Designing a minibinder for NADH-quinone oxidoreductase subunit C

How does a small protein cover a greasy surface that has charges scattered around it? This site on bacterial NADH-quinone oxidoreductase subunit C mixes aromatic and aliphatic side chains with acidic and basic ones, spread over strands, helices and loops. A binder has to suit both its shape and its chemistry.

Target sequence: MTRNDLVVDKLRAALGAAVEEISDFRDERTIFVPKNKLIETCRLLRDDPALRYNFLSDIVADDYLPDFPRFVVSYHLLSMPNKHRLRLRVWVDDPDDGPPTLADVWPIATWLEMEVYDLMGVRFAGNGSLRRLFLPEDWQGHPLRKDYPLGYEEVQFSFNWQEIDAKKPYAKQ

The starting design is a helical minibinder of 70 residues: MYETAPLLFRLETAALLNDDPDLLQEVFDAAQRFFRDYYDEMDDRLRYFMRMLLSEMQYFLDDFEARRRQ

In silico complex, binder last:
């Protein structure tokens, strides 16, 4: 039994039919779970003695406009004891009603969730720290969304940084 | 300053994915210097995240050490 098979067996034993889709890319398995089962799934993956996914390395959102559901949030996990990677994916139809925060599972999740919010606009329920991390607070929109203007708009993006810098005192003088 | 914390985390991630405790120690030492030298300029949210990041790095450094002795 591979570690990929073991993970699925344990998730199906705990979650039943809630384990939705399974796919592989090389040796990294992707498992889709429902948004409302995310915390339960992550606690099992972290705490089960045979699994022990004790490191959350990334949270990434993908925009599938015009598809429905529009967003997928991916969670990249690592079990350091087993040297094994796993990806969880959660469908998000309303970015304002996104997945629950994983702050109580892996504390670094609060920071990773802010990054996703800043760039993609997915709100993580229970993360009270959501605000712009990289972009200014008055920035309009979420630049990684497919309906955000791009291309020659990068010149305007650079121009917006100049406008923002002008609001700050400079010590250049 | 908000750019430095994500970089340190990405370097931690790289060290863990490559099973590289020497890199993790270098990243940890850099994160400690950053936290010490810029603490008064950080807001409470950044201070909290740096504390979490340093605690996590220490945990994995200890974990690497425990495995090497086995």
């Amino acid at each position: 039994m591979t570690r990929n098979d073991l993970v699925v067996d344990k998730l199906r034993a705990a979650l039943g039919a809630a384990v939705e889709e399974i796919s592989d890319f090389r040796d990294e398995r992707t498992i889709f779970v429902p948004k409302n089962k995310l915390i339960e799934t992550c606690r099992l993956l972290r705490d089960d003695p045979a699994l022990r996914y004790n490191f959350l390395s990334d949270i990434v959102a993908d925009d599938y406009l015009p598809d429905f559901p529009r967003f997928v949030v991916s969670y990249h996990l690592l079990s350091m004891p087993n040297k094994h990677r796993l990806r969880l994916r959660v469908w998000v139809d309303d970015p304002d009603d996104g997945p629950p925060t994983l702050a109580d599972v892996w504390p670094i999740a609060t920071w990773l969730e802010m990054e996703v919010y800043d760039l993609m606009g997915v709100r993580f329920a229970g993360n009270g720290s959501l605000r712009r991390l990289f972009l200014p607070e008055d920035w309009q929109g979420h630049p990684l969304r497919k309906d955000y203007p791009l291309g020659y708009e990068e010149v305007q993006f650079s121009f917006n940084w100049q406008e923002i810098d002008a609001k700050k005192p400079y010590a250049k003088q | 300053m908000y750019e430095t914390a994500p970089l340190l985390f990405r370097l931690e991630t790289a060290a863990l994915l490559n099973d590289d405790p020497d890199l993790l120690q270098e990243v940890f030492d850099a994160a400690q210097r950053f936290f010490r030298d810029y603490y008064d300029e950080m807001d409470d949210r950044l201070r909290y995240f740096m504390r979490m990041l340093l605690s996590e790095m220490q945990y994995f450094l200890d974990d690497f050490e425990a495995r090497r002795r086995q």

All structures and binding effects here are computed, not measured. Each mutant is made from the best design so far, called the reference, and compared with it. Edited residues always belong to the binder.

Pro6, in the binder's first helix, rests against the target's Trp111 and Phe134. Is binding diminished in the Pro6 to Ile mutant? No, predicted binding is about the same, and the reference keeps proline. Isoleucine meets the same rings, so one small nonpolar side chain seems to serve as well as the other.

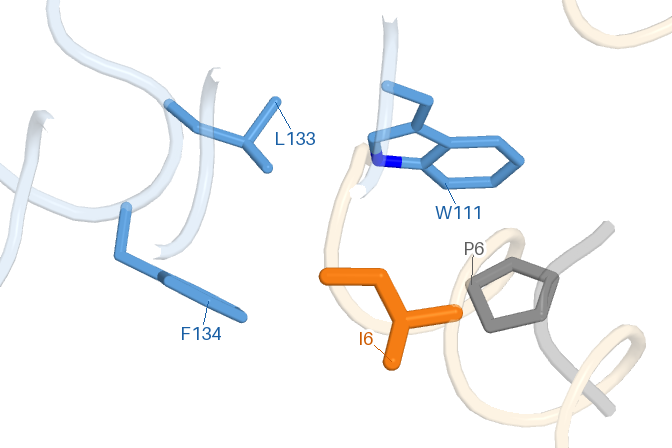
Pro6 to Ile beside the target's Trp111, Leu133 and Phe134, with the old side chain gray, the new one orange and target residues blue. Throughout, dashed lines are the polar contacts of just the one model drawn; a bond that most other predictions lack is treated as absent in the text.

Phe9, in the same helix, nestles among the target's Phe55, Ser57, Ile108 and Leu112. What is the effect of Phe9 to Gln? Negative, by a wide predicted margin, so Phe9 stays. The mutant cannot be placed on the target with confidence. A polar amide is probably a poor substitute for a ring in this largely hydrophobic pocket.

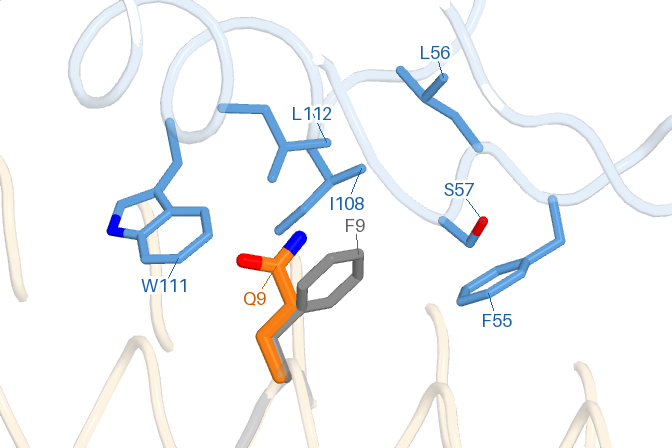
Phe9 to Gln, laid onto the reference's pose, among the target's Phe55, Ser57, Ile108 and Leu112.

Arg45, in the third helix, lies against the target's Met114 and Arg131, bringing positive charges together. Should Arg45 to Phe be a priority when choosing binders to make? Yes; predicted binding rises, and this mutant becomes the reference. The ring contacts the target's Trp111, Met114 and Leu133. Relief of the charge repulsion is a likely cause, perhaps helped by the nonpolar contact.

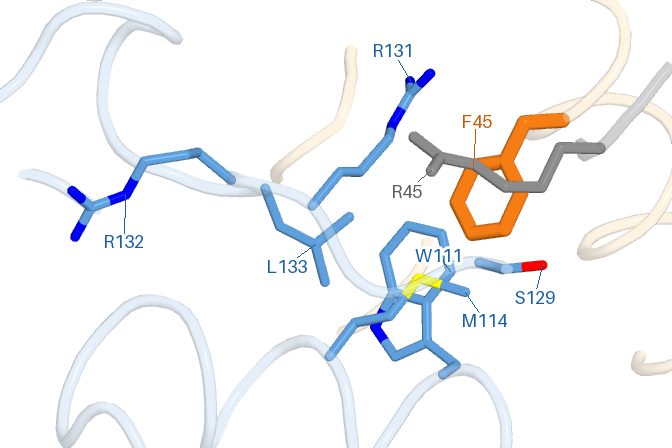
Arg45 to Phe near the target's Trp111, Met114, Arg131 and Leu133.

Asp63, farther along the third helix, has no lasting contact with the target. How, briefly, does Asp63 to Phe change binding? It boosts predicted binding, and the edit is carried forward. Phe63 reaches Met80 and Pro81 in a target loop. Covering these nonpolar residues apparently outweighs a loss of packing between the binder's Asp19 and the target's Lys83.

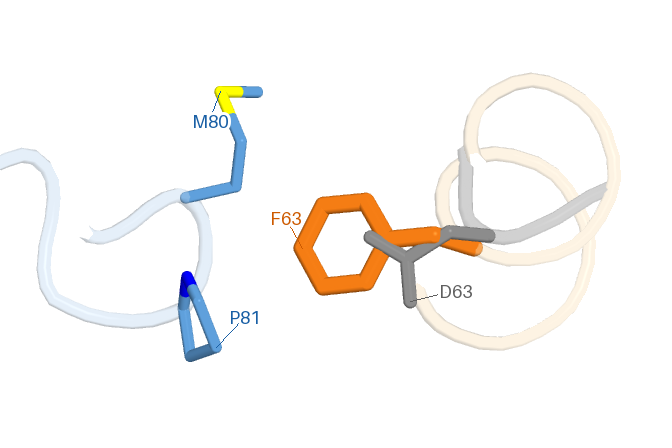
Asp63 to Phe beside the target's Met80 and Pro81.

Met52, also in the third helix, leans on Pro107 and Ile108 in a target helix. Does Met52 to Val diminish binding? No, computed binding is enhanced, and Val52 joins the reference. Its partners are unchanged, so the contacts alone do not explain the gain. Possibly the short, branched valine gives up less freedom of motion on binding than methionine does.

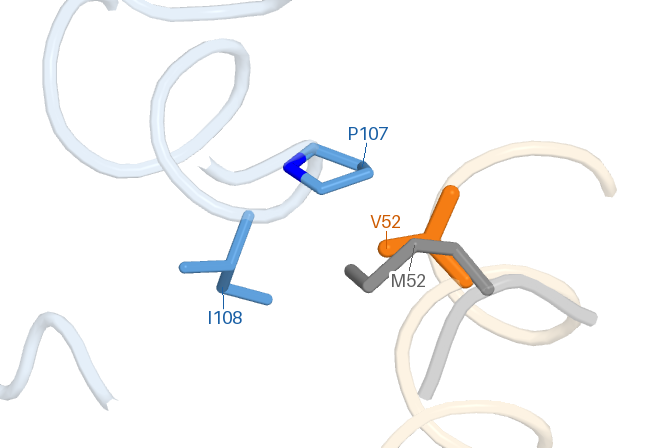
Met52 to Val beside the target's Pro107 and Ile108.

Leu16, in the first helix, sits against the target's Phe55 and Met80. What is the effect of Leu16 to Met? Negative: predicted binding falls steeply, and leucine is retained. Methionine touches the same residues, which leaves the cause uncertain. Its unbranched, flexible chain may fill the space less snugly.

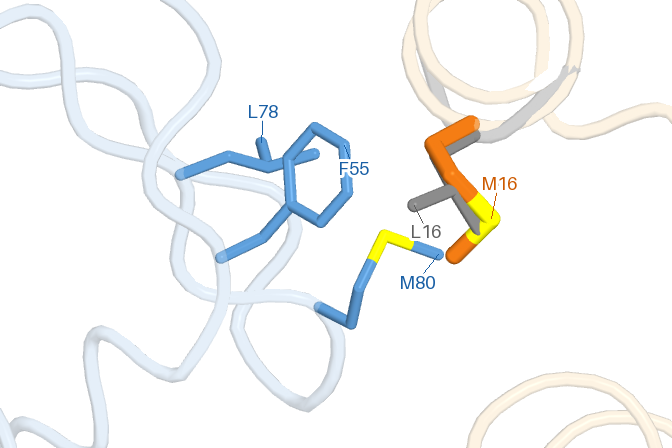
Leu16 to Met with the target's Phe55, Leu78 and Met80.

Leu53, in the third helix, only grazes the target's Ile108. Does Leu53 to Phe deserve priority? No; binding is expected to be far weaker, and the edit is dropped. The ring makes no better contact with Ile108, while the binder's Arg10 loses its hydrogen bond to the target's Ser57 backbone. The extra bulk may shift how the binder's helices sit together.

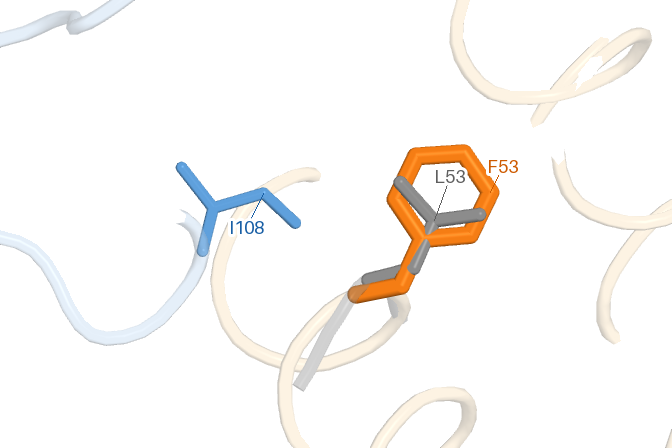
Leu53 to Phe near the target's Ile108.

Pro6 still meets the target's Trp111 and Phe134. Near the end of the third helix, Ala66 has no steady partner, and Arg67 lies close to the target's likewise positive Lys83. How do Pro6 to Arg, Ala66 to Glu and Arg67 to Glu together change binding? They boost it in the prediction, and all three enter the reference. Arg6 contacts the target's Phe134 and forms a salt bridge with its Glu115, Glu67 pairs with its Lys83, and Glu66 stays free of the target. Better charge matching is the likely reason, though no single edit can be credited.

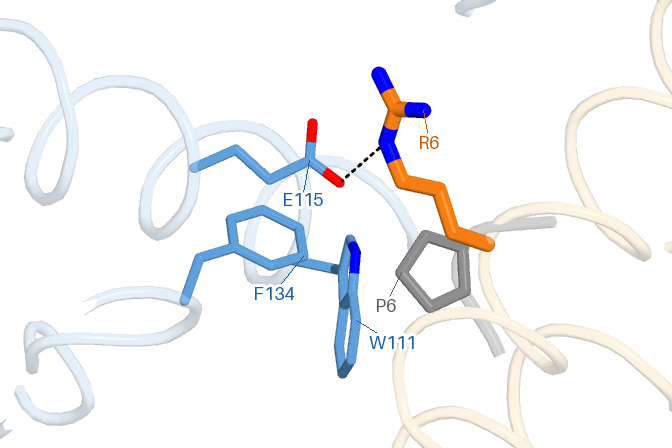
Pro6 to Arg with the target's Trp111, Glu115 and Phe134.

Phe9 occupies its pocket by the target's Phe55 and Ile108. In the third helix, Tyr59 hydrogen-bonds to the target's Asn54, and Phe63 covers its Met80 and Pro81. Is binding diminished by combining Phe9 to Trp, Tyr59 to Thr and Phe63 to Lys? Yes, the predicted loss is large, and none of the edits is kept. No reliable bound arrangement emerges. Tryptophan may crowd the pocket, threonine may fall short of its partner and lysine may suit the nonpolar loop poorly, but these effects cannot be separated.

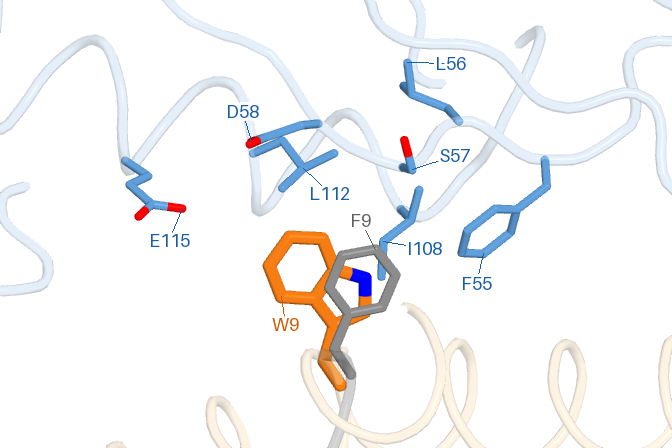
Phe9 to Trp among the target's Phe55, Ser57, Ile108 and Leu112.

Arg10, in the first helix, hydrogen-bonds to the backbone of the target's Ser57 and makes a salt bridge with its Asp58. What verdict describes the effect of Arg10 to Lys? Neutral, as computed, so arginine remains. Lysine keeps the charge but holds no steady contact. The arginine's polar bonds may be worth little overall, since forming them means giving up bonds to water.

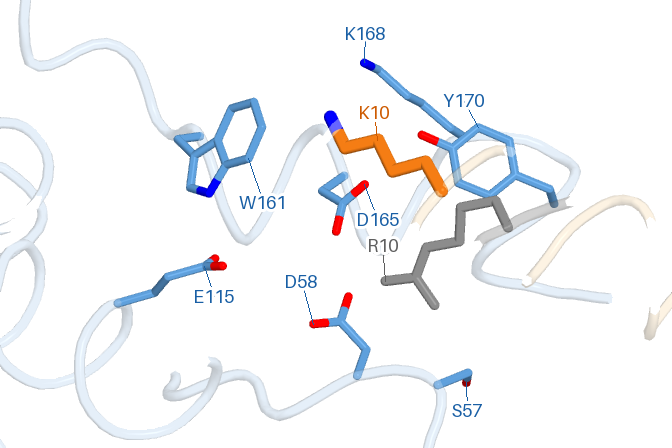
Arg10 to Lys near the target's Ser57, Asp58 and Glu115.

Given that Leu16 adjoins the target's Phe55 and Met80, should Leu16 to Phe be high on the list to make? No; predicted binding drops sharply, and the reference stands. The ring keeps those partners and adds the target's Leu78, while the binder's Ala5 and Arg6 gain contact with the target's Trp111. Added contacts do not account for a loss, but they could reflect a binder nudged into a less favorable position.

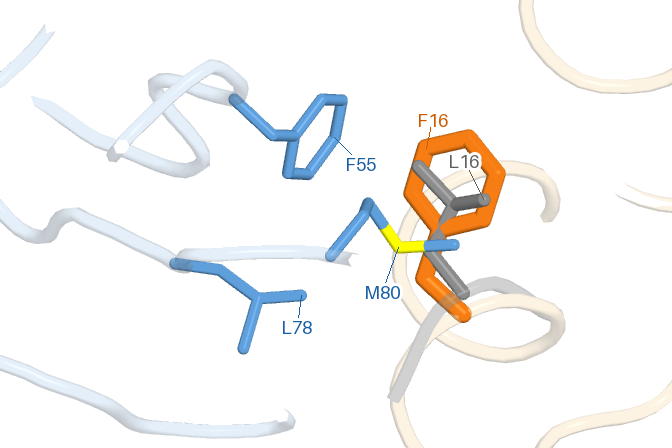
Leu16 to Phe with the target's Phe55, Leu78 and Met80.

Asp19, in a binder loop, forms a salt bridge with the target's Lys83, while Tyr59 bonds to the target's Asn54 and Phe63 lies over its Met80 and Pro81. What do Asp19 to Ala, Tyr59 to Gln and Phe63 to Arg together do to binding? They severely erode modelled binding, and all are discarded. Ala19 only brushes Lys83, Gln59 has no stable partner, and Arg63 skims Asn54 and Met80. The lost polar bonds and nonpolar cover probably explain the fall, in unknown shares.

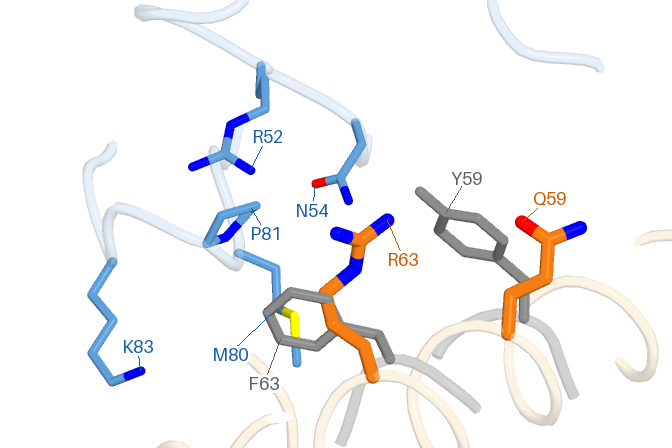
Phe63 to Arg and Tyr59 to Gln near the target's Asn54, Met80, Pro81 and Lys83.

Thr13, in the first helix, touches the target's Phe55. Is binding diminished in the Thr13 to Val mutant? No, it is predicted to hold about level, and threonine stays. Valine contacts the target's Ser57 as well as Phe55. The two side chains are similar in shape, which suggests that the hydroxyl matters little here.

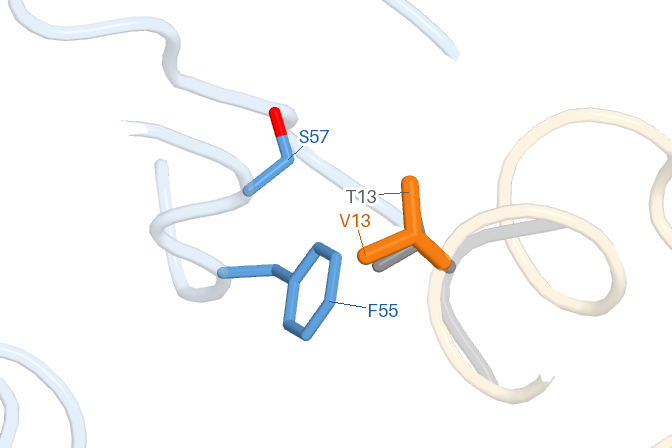
Thr13 to Val beside the target's Phe55 and Ser57.

With Leu16 set against the target's Phe55 and Met80, what is the effect of Leu16 to Ile? Negative, and strongly so in the prediction; leucine is kept. Isoleucine has the same neighbors, but the binder's Glu12 loses contact with the target's Phe55. Since methionine and phenylalanine also fare badly, this position seems to need leucine's particular shape as well as its greasiness.

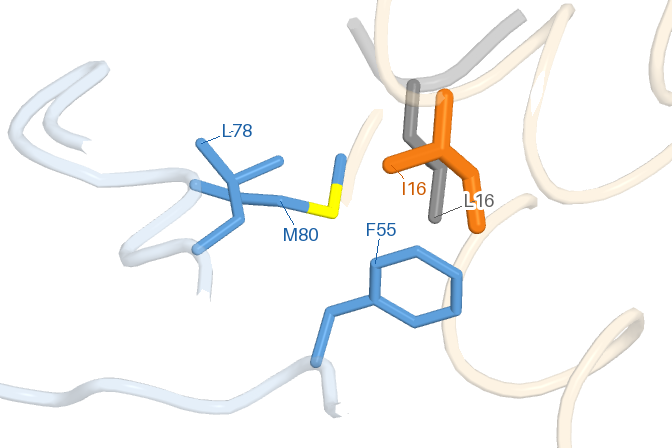
Leu16 to Ile with the target's Phe55, Leu78 and Met80.

Next door, Leu17 rests on the target's strand residues Leu78 and Arg85. Should Leu17 to Ser be prioritized? There is no particular reason to; expected binding is about unchanged, and the edit is not adopted. Serine gives up the packing and hydrogen-bonds to Arg85, a trade that appears roughly even.

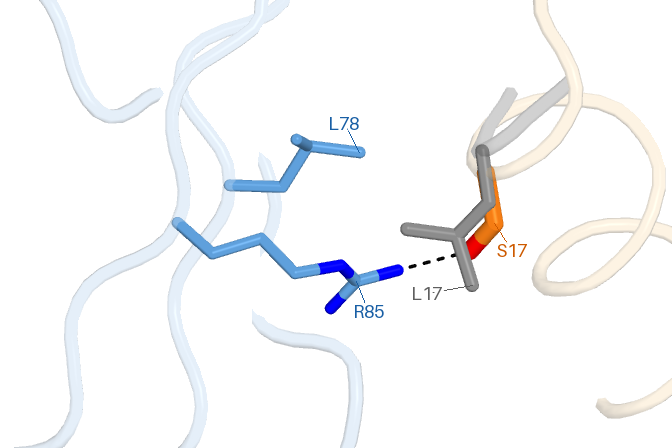
Leu17 to Ser beside the target's Leu78 and Arg85.

Tyr2, at the start of the first helix, contacts the target's Trp111 and Leu133. How does Tyr2 to Lys change binding? It leaves predicted binding much as it is, and tyrosine remains. Lysine keeps those contacts, presumably through its hydrocarbon stem, and comes near the target's positive Arg131. Water may soften that repulsion at the end of the chain.

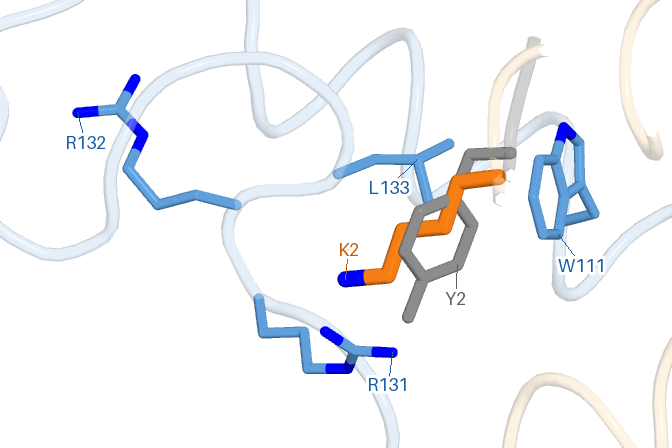
Tyr2 to Lys near the target's Trp111, Arg131 and Leu133.

In the current reference, Phe45 lies against the target's Met114 and Ser129. Does Phe45 to Asp diminish binding? No, computed binding is about the same, and phenylalanine stays. Aspartate forms a salt bridge with the target's Arg131. Because a ring and an acid do equally well, the earlier gain at this position probably owes much to removing arginine's positive charge.

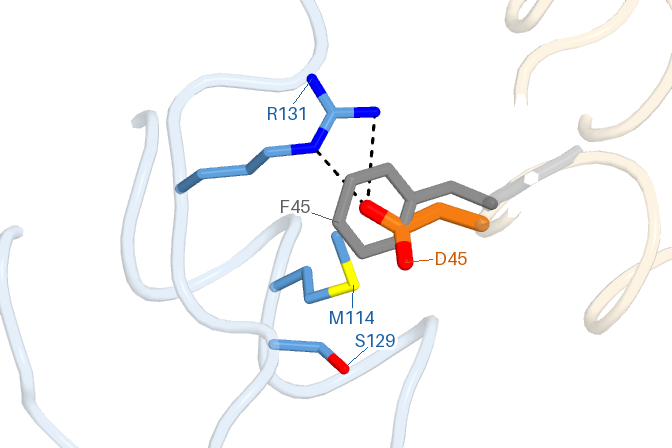
Phe45 to Asp with the target's Met114, Ser129 and Arg131.

Glu56, in the third helix, lies along the target's Phe55. What is the verdict on Glu56 to Trp? Negative, with a large predicted loss, so glutamate is retained. Tryptophan leaves Phe55 and makes only glancing contact with the target's Asn54 and Pro107, while the binder's Val52 comes away from the target's Ile108. The bulky ring may prop the surfaces apart.

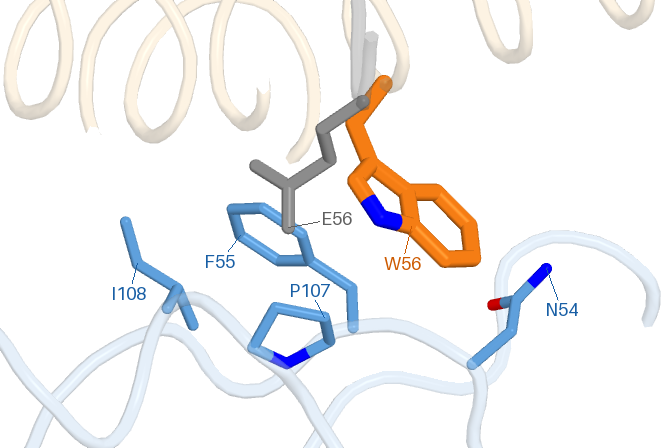
Glu56 to Trp near the target's Asn54, Phe55, Pro107 and Ile108.

Which design is best overall? It is the one carrying Pro6 to Arg, Arg45 to Phe, Met52 to Val, Asp63 to Phe, Ala66 to Glu and Arg67 to Glu. It is predicted to bind far better than the start, and its interface is modelled with confidence.

Its sequence is: MYETARLLFRLETAALLNDDPDLLQEVFDAAQRFFRDYYDEMDDFLRYFMRVLLSEMQYFLDFFEEERRQ

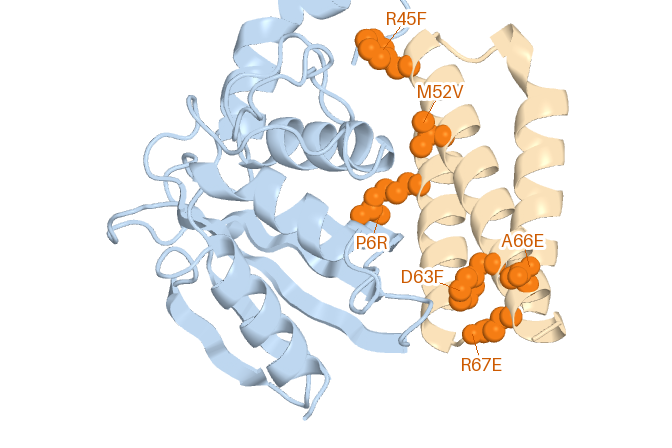
The whole final complex, with the target pale blue, the binder pale orange and side chains that differ from the start as orange spheres.

What does this target want from a binder? The predictions favor a closely fitted hydrophobic center around the target's Phe55, Met80 and Ile108. On the binder, that means phenylalanine at position 9, leucine specifically at 16, valine over methionine at 52, and phenylalanine at 63 to cover the target's Met80 and Pro81. The binder's Phe49, Phe60 and Phe64 also line the interface, though no mutant tests them.

Around that center, the predictions favor compatible charges: a nonpolar or acidic residue at binder position 45, near the target's Arg131, and, as tested together, Arg6 and Glu67 facing the target's Glu115 and Lys83. The binder's Asp19 and Tyr59 are reasonable to keep, although they change only in combined mutants. Positions 2, 10, 13 and 17 each tolerate the substitute tried. The predictions argue against a polar residue at 9, even conservative swaps at 16, and bulky rings at 53 or 56.